The target is a bacterial DUF1653 domain-containing protein.

Target sequence: MKVKKGIYKHFKGHTYKVIGIGRHSESLEEFVVYINTEDENDIWLRPEKMFLENVTKDGETFPRFQFIKED

Starting antibody Fv, numbered sequentially along its heavy (H:) and light (L:) chains: VH: EVKLVESGPELKKPGETVKISCKASGFFSTSSNMNWVKQAPGKGLKWMGWINVKTGEPTYADDFKGRFAFSLETSASTAYLQINNLKNEDTATYFCARDTHSDDPLQYWGQGTTLTVSS VL: DIVMTQAPATLSVTPGDRVSLSCRASQSVSSYLYWYQQKSHESPRLLLKYASTLESGIPSRFSGSGSGSDFTLTINSVEPEDVGMYYCQNDYGVTLTFGGGTKLEIK

Predicted complex (target, then binder):
């Protein structure tokens, strides 16, 4: 299940752009690479499993990062 | 240098209103939230909610829906906590605290504003 | 809300001791668990993020372990300056919650 490139909204209300999947050069662990849509130099990495996790509250489930659109 | 500076101590009576400020200086990501945390005398930390520093949209913890309002003055890099209809149980130190992006910890803390509400 | 339970409430130690502080969540918080230190009359200070990652500038005698719902903060050799309150905090979902705290004091 690959993470699509594009615009995502985090459930806390912030918008990010996923620009690809990176691999740690030593461990080979895959990270989602995303940026602050207002600052291309504000680059973040999150393990792919954590990026794709859902949030569960009161029996309801929603994505931590909601895909909005392709860029 | 990243820094949060809160307004000074407040002494109030029940029924009054207080507005506490938190001025940010230094670099902060727009993908962060300004959080407010209450600590009653001799008690632990209680999260009150946050305000999205980009959009100004507040989110309140259940116990703080009502008399509490978060706001921003973006031009002054300042966040505000307003408490209306003050009650004795509002006596506490109030911290502003800021993360650096979604799901990051509260890395930066203000020095705290002590509020005393007494008859 | 996710309830965070810390134990013990108070921990009295001698400098040099190795100590462990427990934090348990009422449901899994994955790795979204942070530790803070608050010294008397000060603001909290971030110690550890994502359960086990040491914040820059924090002494290496502090370490963290655990995932899901059971977490531990360890101080390998307690120093007198470590006196204070220690709080865990979950950031799993829409509501952030702190544990009740563990008071660390010197005998």
């Amino acid at each position: 299940m690959k993470v699509k490139k594009g615009i995502y909204k985090h459930f806390k209300g912030h918008t990010y752009k996923v620009i690809g999947i990176g691999r740690h050069s030593e461990s080979l662990e895959e990270f989602v690479v995303y940026i602050n849509t207002e600052d291309e130099n504000d680059i973040w990495l999150r393990p792919e499993k954590m990026f794709l996790e859902n949030v569960t509250k009161d029996g309801e489930t929603f994505p931590r990062f909601q895909f909005i659109k392709e860029d | 240098e990243v820094k949060l500076v809160e307004s000074g101590p407040e002494l109030k009576k029940p029924g009054e209103t207080v507005k506490i400020s938190c001025k940010a200086s230094g670099f902060f990501s727009t993908s962060s939230n300004m959080n407010w945390v209450k600590q009653a005398p001799g008690k632990g930390l209680k999260w009150m909610g946050w305000i999205n520093v980009k959009t100004g949209e507040p989110t309140y913890a259940d116990d703080f829906k009502g008399r509490f309002a978060f706001s921003l003055e973006t031009s002054a890099s300042t966040a505000y906590l307003q408490i209306n209809n003050l009650k004795n149980e509002d006596t506490a130190t109030y911290f502003c605290a800021r993360d650096t992006h979604s799901d990051d910890p509260l890395q930066y803390w203000g020095q705290g504003t002590t509020l005393t509400v007494s008859s | 809300d996710i309830v965070m339970t810390q134990a013990p409430a108070t921990l009295s130690v001698t400098p040099g001791d190795r100590v462990s502080l427990s934090c348990r969540a009422s449901q899994s918080v994955s790795s979204y668990l942070y530790w803070y230190q608050q010294k008397s009359h000060e603001s909290p200070r971030l110690l550890l993020k994502y359960a086990s990652t040491l914040e820059s500038g924090i002494p290496s005698r502090f370490s963290g372990s655990g995932s899901g719902s059971d977490f531990t903060l360890t101080i390998n050799s307690v120093e007198p300056e470590d006196v204070g309150m220690y709080y865990c905090q979950n950031d799993y979902g829409v509501t952030l919650t702190f544990g009740g705290g563990t008071k660390l004091e010197i005998k």

All structures and binding outcomes here are computed predictions, with no experiment behind them.

## Trial 1: H:T30->Y, H:H101->V, H:S102->Q

H:T30 hydrogen-bonds to target N36 and E38 (target residues carry no chain prefix). H:H101 lies against Y16, Y34 and W44 and bonds to Y34 and R46, while H:S102 contacts H10, Y16 and R46. The triple variant is predicted to bind far worse, and the starting design remains the parent sequence.

H:Y30 only grazes the target, and H:V101 keeps just W44. H:Q102 reaches Y34 and F65, but probably cannot repay the lost hydrogen bonds. No single substitution can be blamed.

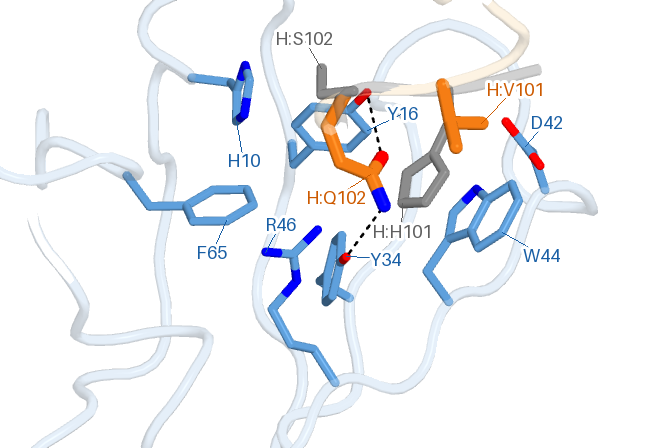
H:S102->Q and H:H101->V near Y16, Y34, W44 and R46, with old side chains in gray, new ones in orange and target residues in blue. Each close-up shows one of several predicted models, with close polar atoms joined by dashes; the text follows the consensus of the predictions, so the two can differ.

## Trial 2: L:Y32->W

L:Y32 hydrogen-bonds to R46 and R64 and rests on M50 and R64. Tryptophan is predicted to strengthen binding and joins the parent sequence.

The indole covers R46, M50, E53 and R64 and hydrogen-bonds to E53. A broader ring likely suits this patch of methionine and long charged side chains, and its NH complements the carboxylate.

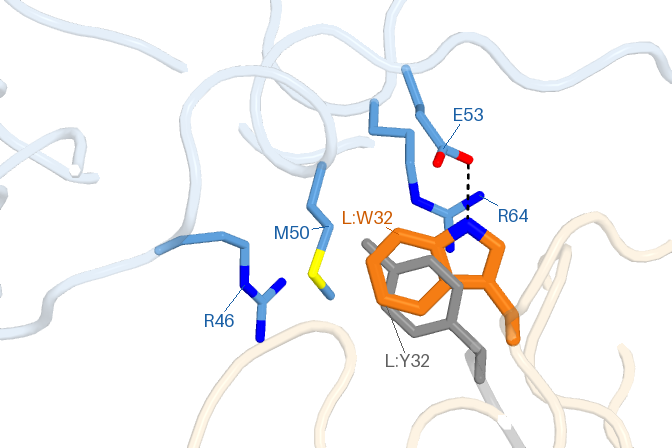
L:Y32->W with target R46, M50, E53 and R64.

## Trial 3: H:S102->P

H:S102 sits against H10 and Y16, bonding to Y16 through its hydroxyl and to Y16 and R46 through its backbone. Proline is predicted to be strongly deleterious and is discarded.

The ring contacts H10, K12, H14 and Y16, and a backbone bond to K12 replaces the earlier bonds. Neighboring H:D103 loses its K12 salt bridge and its backbone bond to R46. In this setting, proline's rigidity may disturb the surrounding loop.

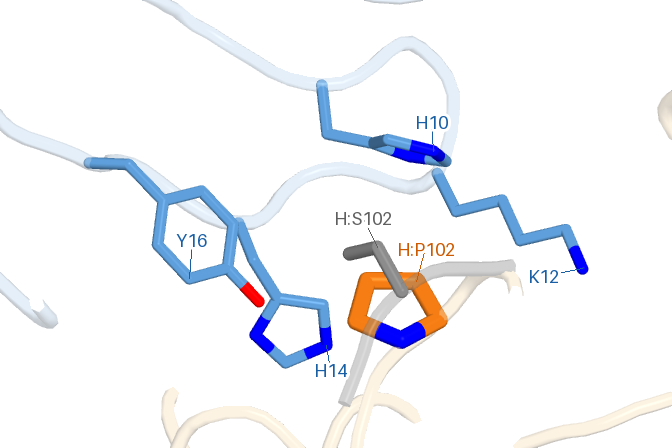
H:S102->P with target H10, K12, H14 and Y16.

## Trial 4: H:S31->N, H:N33->D, L:G93->A

H:S31 rests on H14 and Y16 and bonds to Y16 and N36. H:N33 bonds to H14, and L:G93 skims F11, K12 and V55. The combination is predicted to bind better and becomes the parent sequence.

H:N31 contacts H14, Y16 and N36, with hydrogen bonds to H14 and the T15 backbone. H:D33 both bonds to and leans on H14, while L:A93 remains peripheral. K12 also trades its salt bridge with H:D103 for one with H:D99, and bonds to the H:S102 backbone. The richer polar network around H14 is a plausible source of the shared gain.

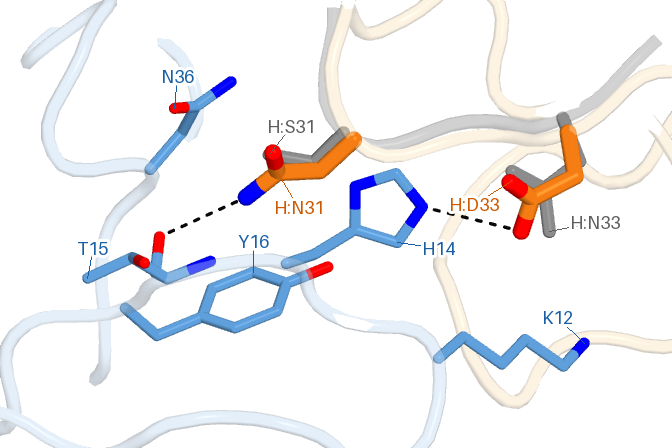
H:S31->N and H:N33->D with target K12, H14, T15, Y16 and N36.

## Trial 5: H:S102->P, L:D91->A

H:S102 now bonds to K12 and Y16 while resting on H10 and Y16. L:D91 holds R64 through a salt bridge and a backbone bond. The pair is predicted to be advantageous, and both enter the parent sequence.

H:P102 nestles against H10, H14 and Y16 and retains the backbone bond to K12. L:A91 keeps only its backbone bond, while H:T100 gains contact with W44 and L:Y50 with E53. Unlike in trial 3, the K12 backbone bond is already present, so the loop may be ready for proline. Removing the aspartate could also matter, and the two explanations cannot be separated.

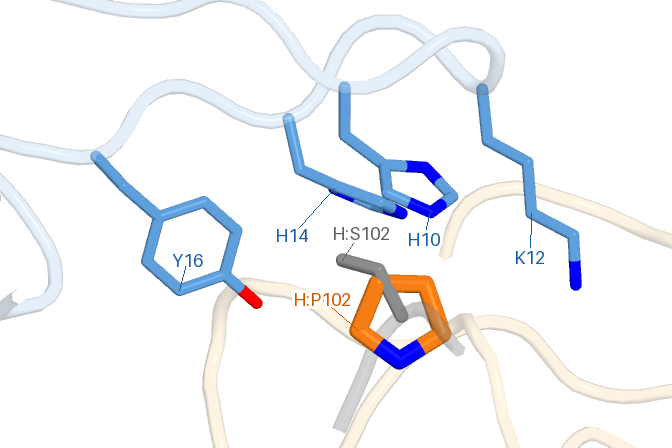
H:S102->P with target H10, K12, H14 and Y16.

## Trial 6: H:T30->D

H:T30 hydrogen-bonds to N36. Aspartate is predicted to be neutral, so the parent sequence stays.

The bond survives, but the new negative charge sits near E38, and H:N31 loses its own bond to N36. These apparent drawbacks seem to cost little.

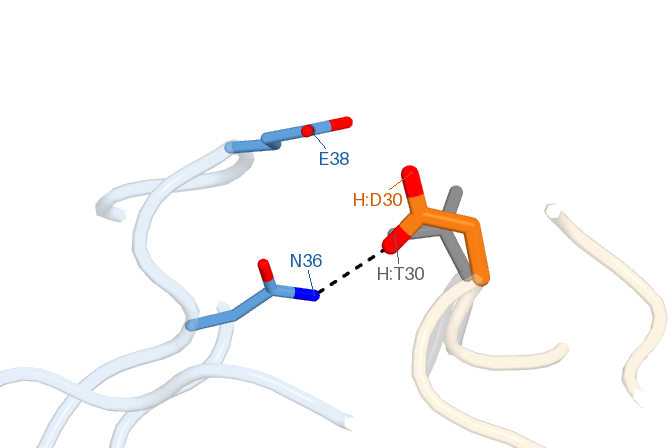
H:T30->D with target N36 and E38.

## Trial 7: L:Y92->V

L:Y92 lies against N54 and T56 and pairs backbone to backbone with T56. Predicted binding is about the same with valine, which is not kept.

The ring contacts vanish but the backbone bond persists, suggesting that the main chain matters more here than the side chain.

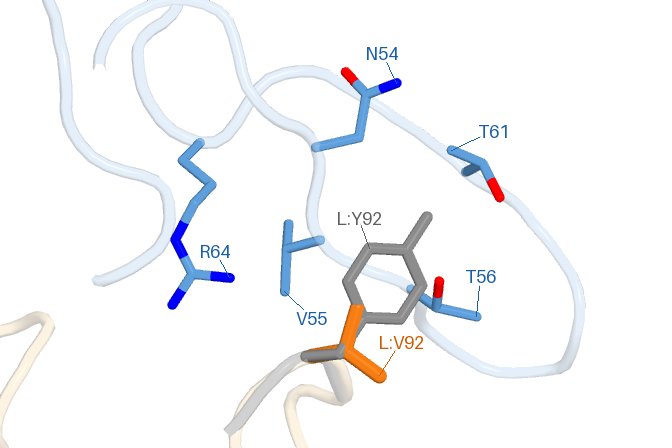
L:Y92->V with target N54, V55, T56 and R64.

## Trial 8: H:N52->R

H:N52 only brushes K12 and H14. Arginine is predicted to be tolerated without benefit, leaving the parent sequence unchanged.

It reaches G13 and H14 but forms no hydrogen bond or salt bridge. Such contact from a flexible side chain is probably worth little.

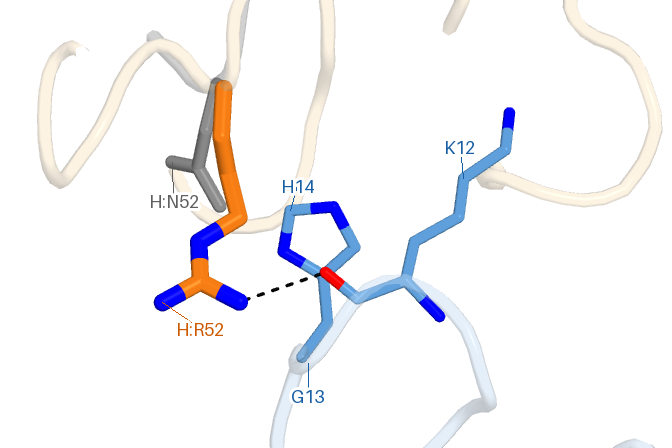
H:N52->R with target K12, G13 and H14.

## Trial 9: H:S32->K

H:S32 makes marginal contact with H14. The substitution is predicted to be neutral and is set aside.

Lysine forms a salt bridge with D42, but the bonds from H:S29 to D42 and from H:T30 to N36 disappear. The gain and losses may simply cancel.

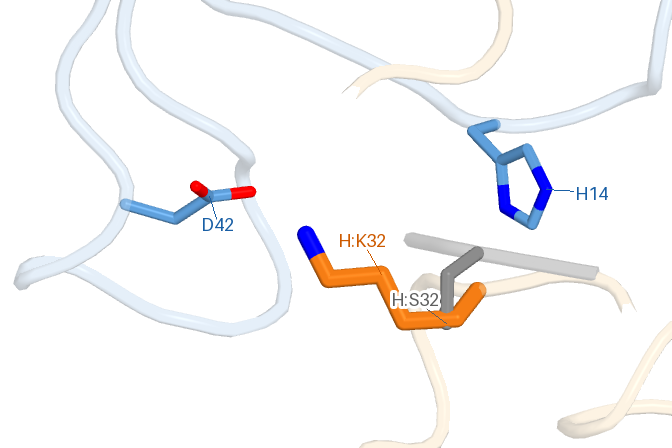
H:S32->K with target H14 and D42.

## Trial 10: L:W32->L, L:A93->M

L:W32 covers M50, E53 and R64 and bonds to E53, while L:A93 grazes V55 and T56. Together the substitutions are predicted to weaken binding greatly, and both are dropped.

L:L32 scarcely reaches M50 and R64, and L:Y50 also loses hold of E53. L:M93 gains contact with V55 and K57. Given trial 2, losing the indole is the likelier cause, although methionine is not tested alone.

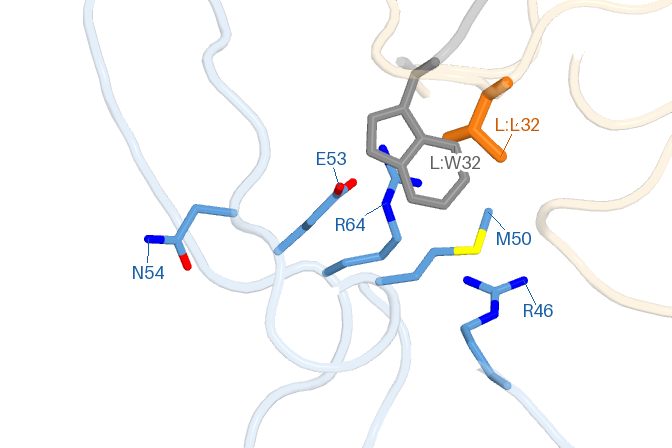
L:W32->L with target R46, M50, E53 and R64.

## Trial 11: H:N31->Y, H:D33->T

H:N31 fits against H14, Y16 and N36, bonding to N36 and the T15 backbone. H:D33 bonds to H14. This variant is predicted to bind worse and is not carried forward.

H:Y31 preserves those contacts and adds bonds to H14 and T37. H:T33, however, hardly reaches K12 or H14, and H:T100 slips off W44. Those losses may outweigh what tyrosine adds.

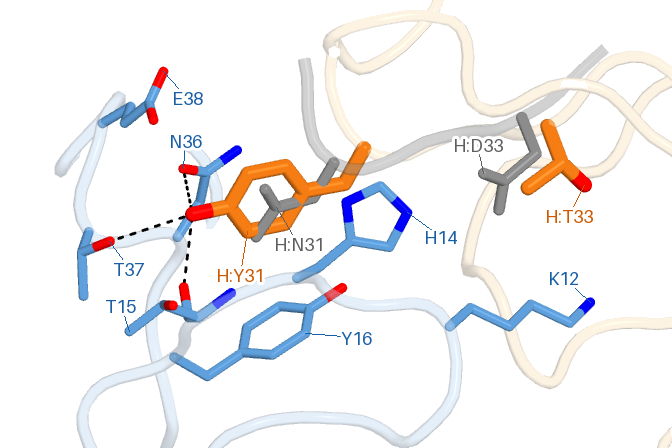
H:N31->Y and H:D33->T with target H14, T15, Y16, N36 and T37.

## Trial 12: H:D33->L, H:T100->I, L:Y50->N

H:D33 bonds to H14, H:T100 rests on W44, and L:Y50 contacts M50 and bonds to E53. The set is predicted to be damaging, so the parent sequence stands.

H:L33 touches K12 and H14 but cannot hydrogen-bond through its side chain. H:I100 keeps W44, and L:N50 retains only slight contact with M50. As in trial 11, the bond from H:33 to H14 is lost, making it a suspect, though the E53 loss may contribute.

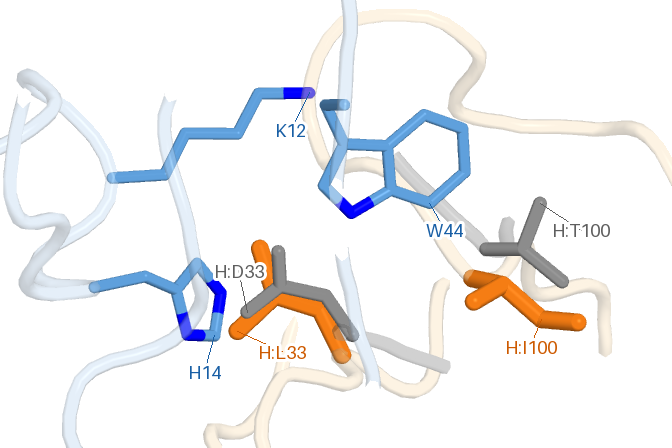
H:D33->L and H:T100->I with target K12, H14 and W44.

## Trial 13: L:V94->I

L:V94 sits against F11 and K57 and shares a backbone bond with T56. Isoleucine is predicted to leave binding essentially unchanged and is not adopted.

All these contacts remain, so the extra carbon apparently finds nothing useful to fill.

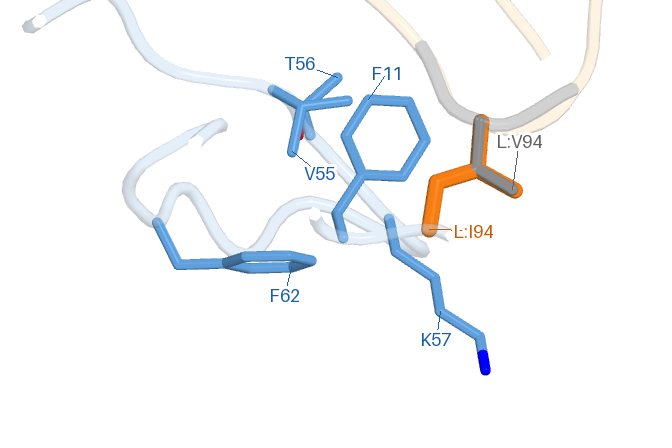
L:V94->I with target F11, V55, T56 and K57.

## Trial 14: L:A93->S

L:A93 lies at the fringe of V55 and T56. The substitution is predicted to be neutral, and alanine stays.

Serine is just as peripheral, and its hydroxyl finds no target partner, which likely explains the indifference.

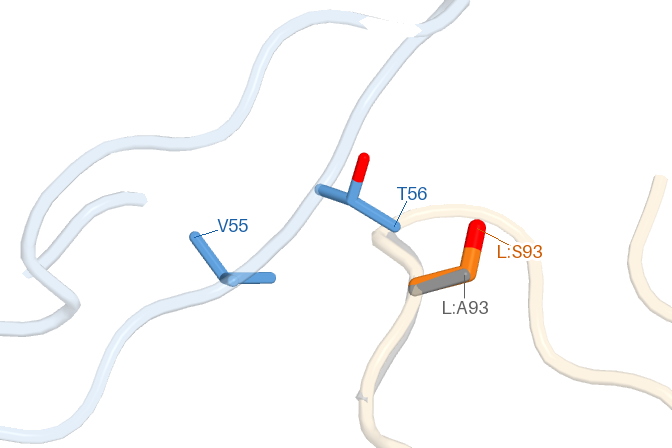
L:A93->S with target V55 and T56.

## Trial 15: H:S32->F, L:Y50->V

H:S32 skims H14, while L:Y50 contacts M50 and E53 and bonds to the latter. The pair is predicted to be tolerated, with no gain, and is not retained.

H:F32 still only grazes H14, and L:V50 keeps M50 alone. H:N52 gains a bond to the K12 backbone, but H:S29, H:T30 and H:N31 each lose a bond. The contacts do not explain why so little changes, though the L:Y50 bond to E53 appears dispensable.

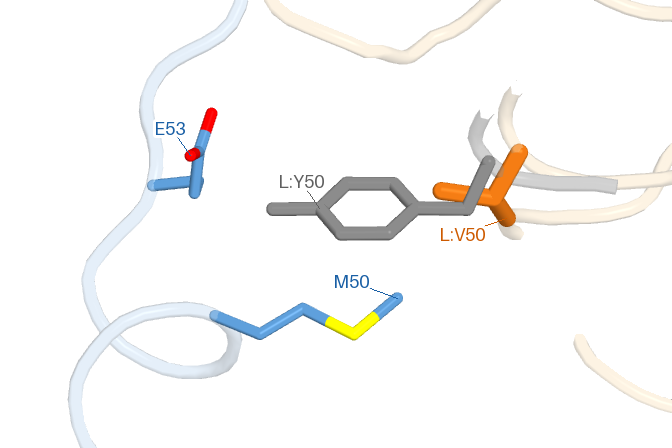
L:Y50->V with target M50 and E53.

## Trial 16: H:S29->D, H:N52->L, L:Y92->L

H:S29 bonds to D42, H:N52 brushes K12 and H14, and L:Y92 contacts N54 and T56. These substitutions are predicted to weaken binding and are discarded.

H:D29 bonds to N36 but places its charge near D42, and H:N31 shifts its bonds from T15 and N36 to H14 and Y16. H:L52 touches K12, while L:L92 keeps the T56 backbone bond and adds one to R64. Since H:52 and L:92 each tolerate another substitution, repulsion at H:29 is a reasonable but unisolated explanation.

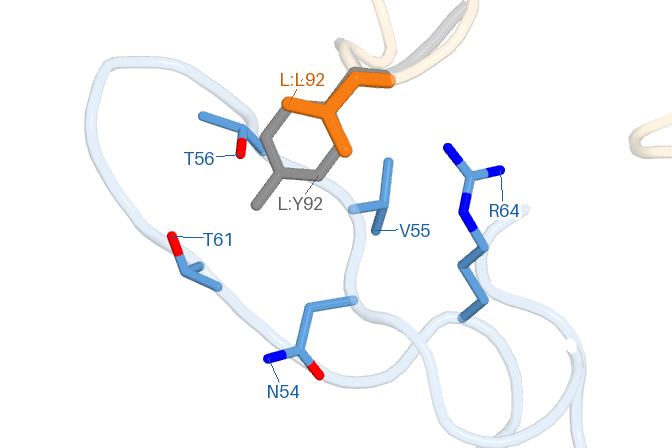
L:Y92->L with target N54, V55, T56 and R64.

## What the target wants

The best design comes from trial 5 and carries H:S31->N, H:N33->D, H:S102->P, L:Y32->W, L:D91->A and L:G93->A. Its modelled interface is confident, and it is predicted to bind far better than the starting design.

Final sequence: VH: EVKLVESGPELKKPGETVKISCKASGFFSTNSDMNWVKQAPGKGLKWMGWINVKTGEPTYADDFKGRFAFSLETSASTAYLQINNLKNEDTATYFCARDTHPDDPLQYWGQGTTLTVSS VL: DIVMTQAPATLSVTPGDRVSLSCRASQSVSSWLYWYQQKSHESPRLLLKYASTLESGIPSRFSGSGSGSDFTLTINSVEPEDVGMYYCQNAYAVTLTFGGGTKLEIK

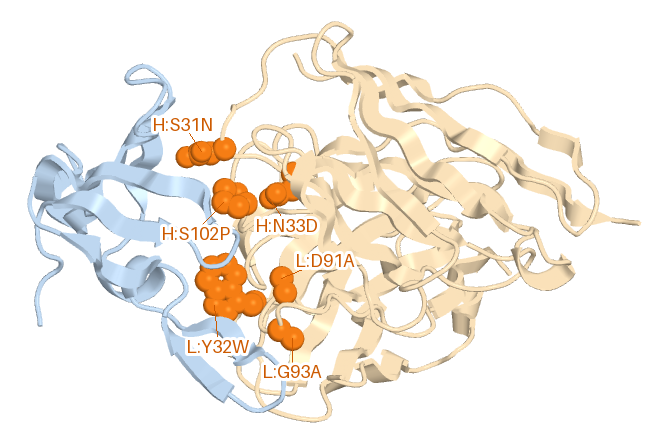
The final complex, with the target in pale blue, the binder in pale orange and side chains that differ from the start as orange spheres.

The predictions most clearly favor a large aromatic with a hydrogen-bond donor at L:32, spanning target M50, E53 and R64. Around H14, T15 and N36, they favor compact polar residues, H:N31 and H:D33, though these are only tested in combinations.

In the modelled interface, H:T100 and H:H101 cover W44, with the histidine also bonding to Y34. H:D103 pairs with R46 and R64, and H:K54 with E38, although neither is varied. Proline at H:102, against H10, H14 and Y16, is favored only alongside the other retained substitutions. L:92 and L:94 supply backbone bonds to T56, with valine or isoleucine at L:94 against F11 and K57.

The substitutions tried at H:32, H:52, L:92 and L:93 offer no clear individual gain. The predictions argue against combinations that shrink L:32, remove the hydrogen bonds of H:33 or H:H101, or place an acid beside target D42.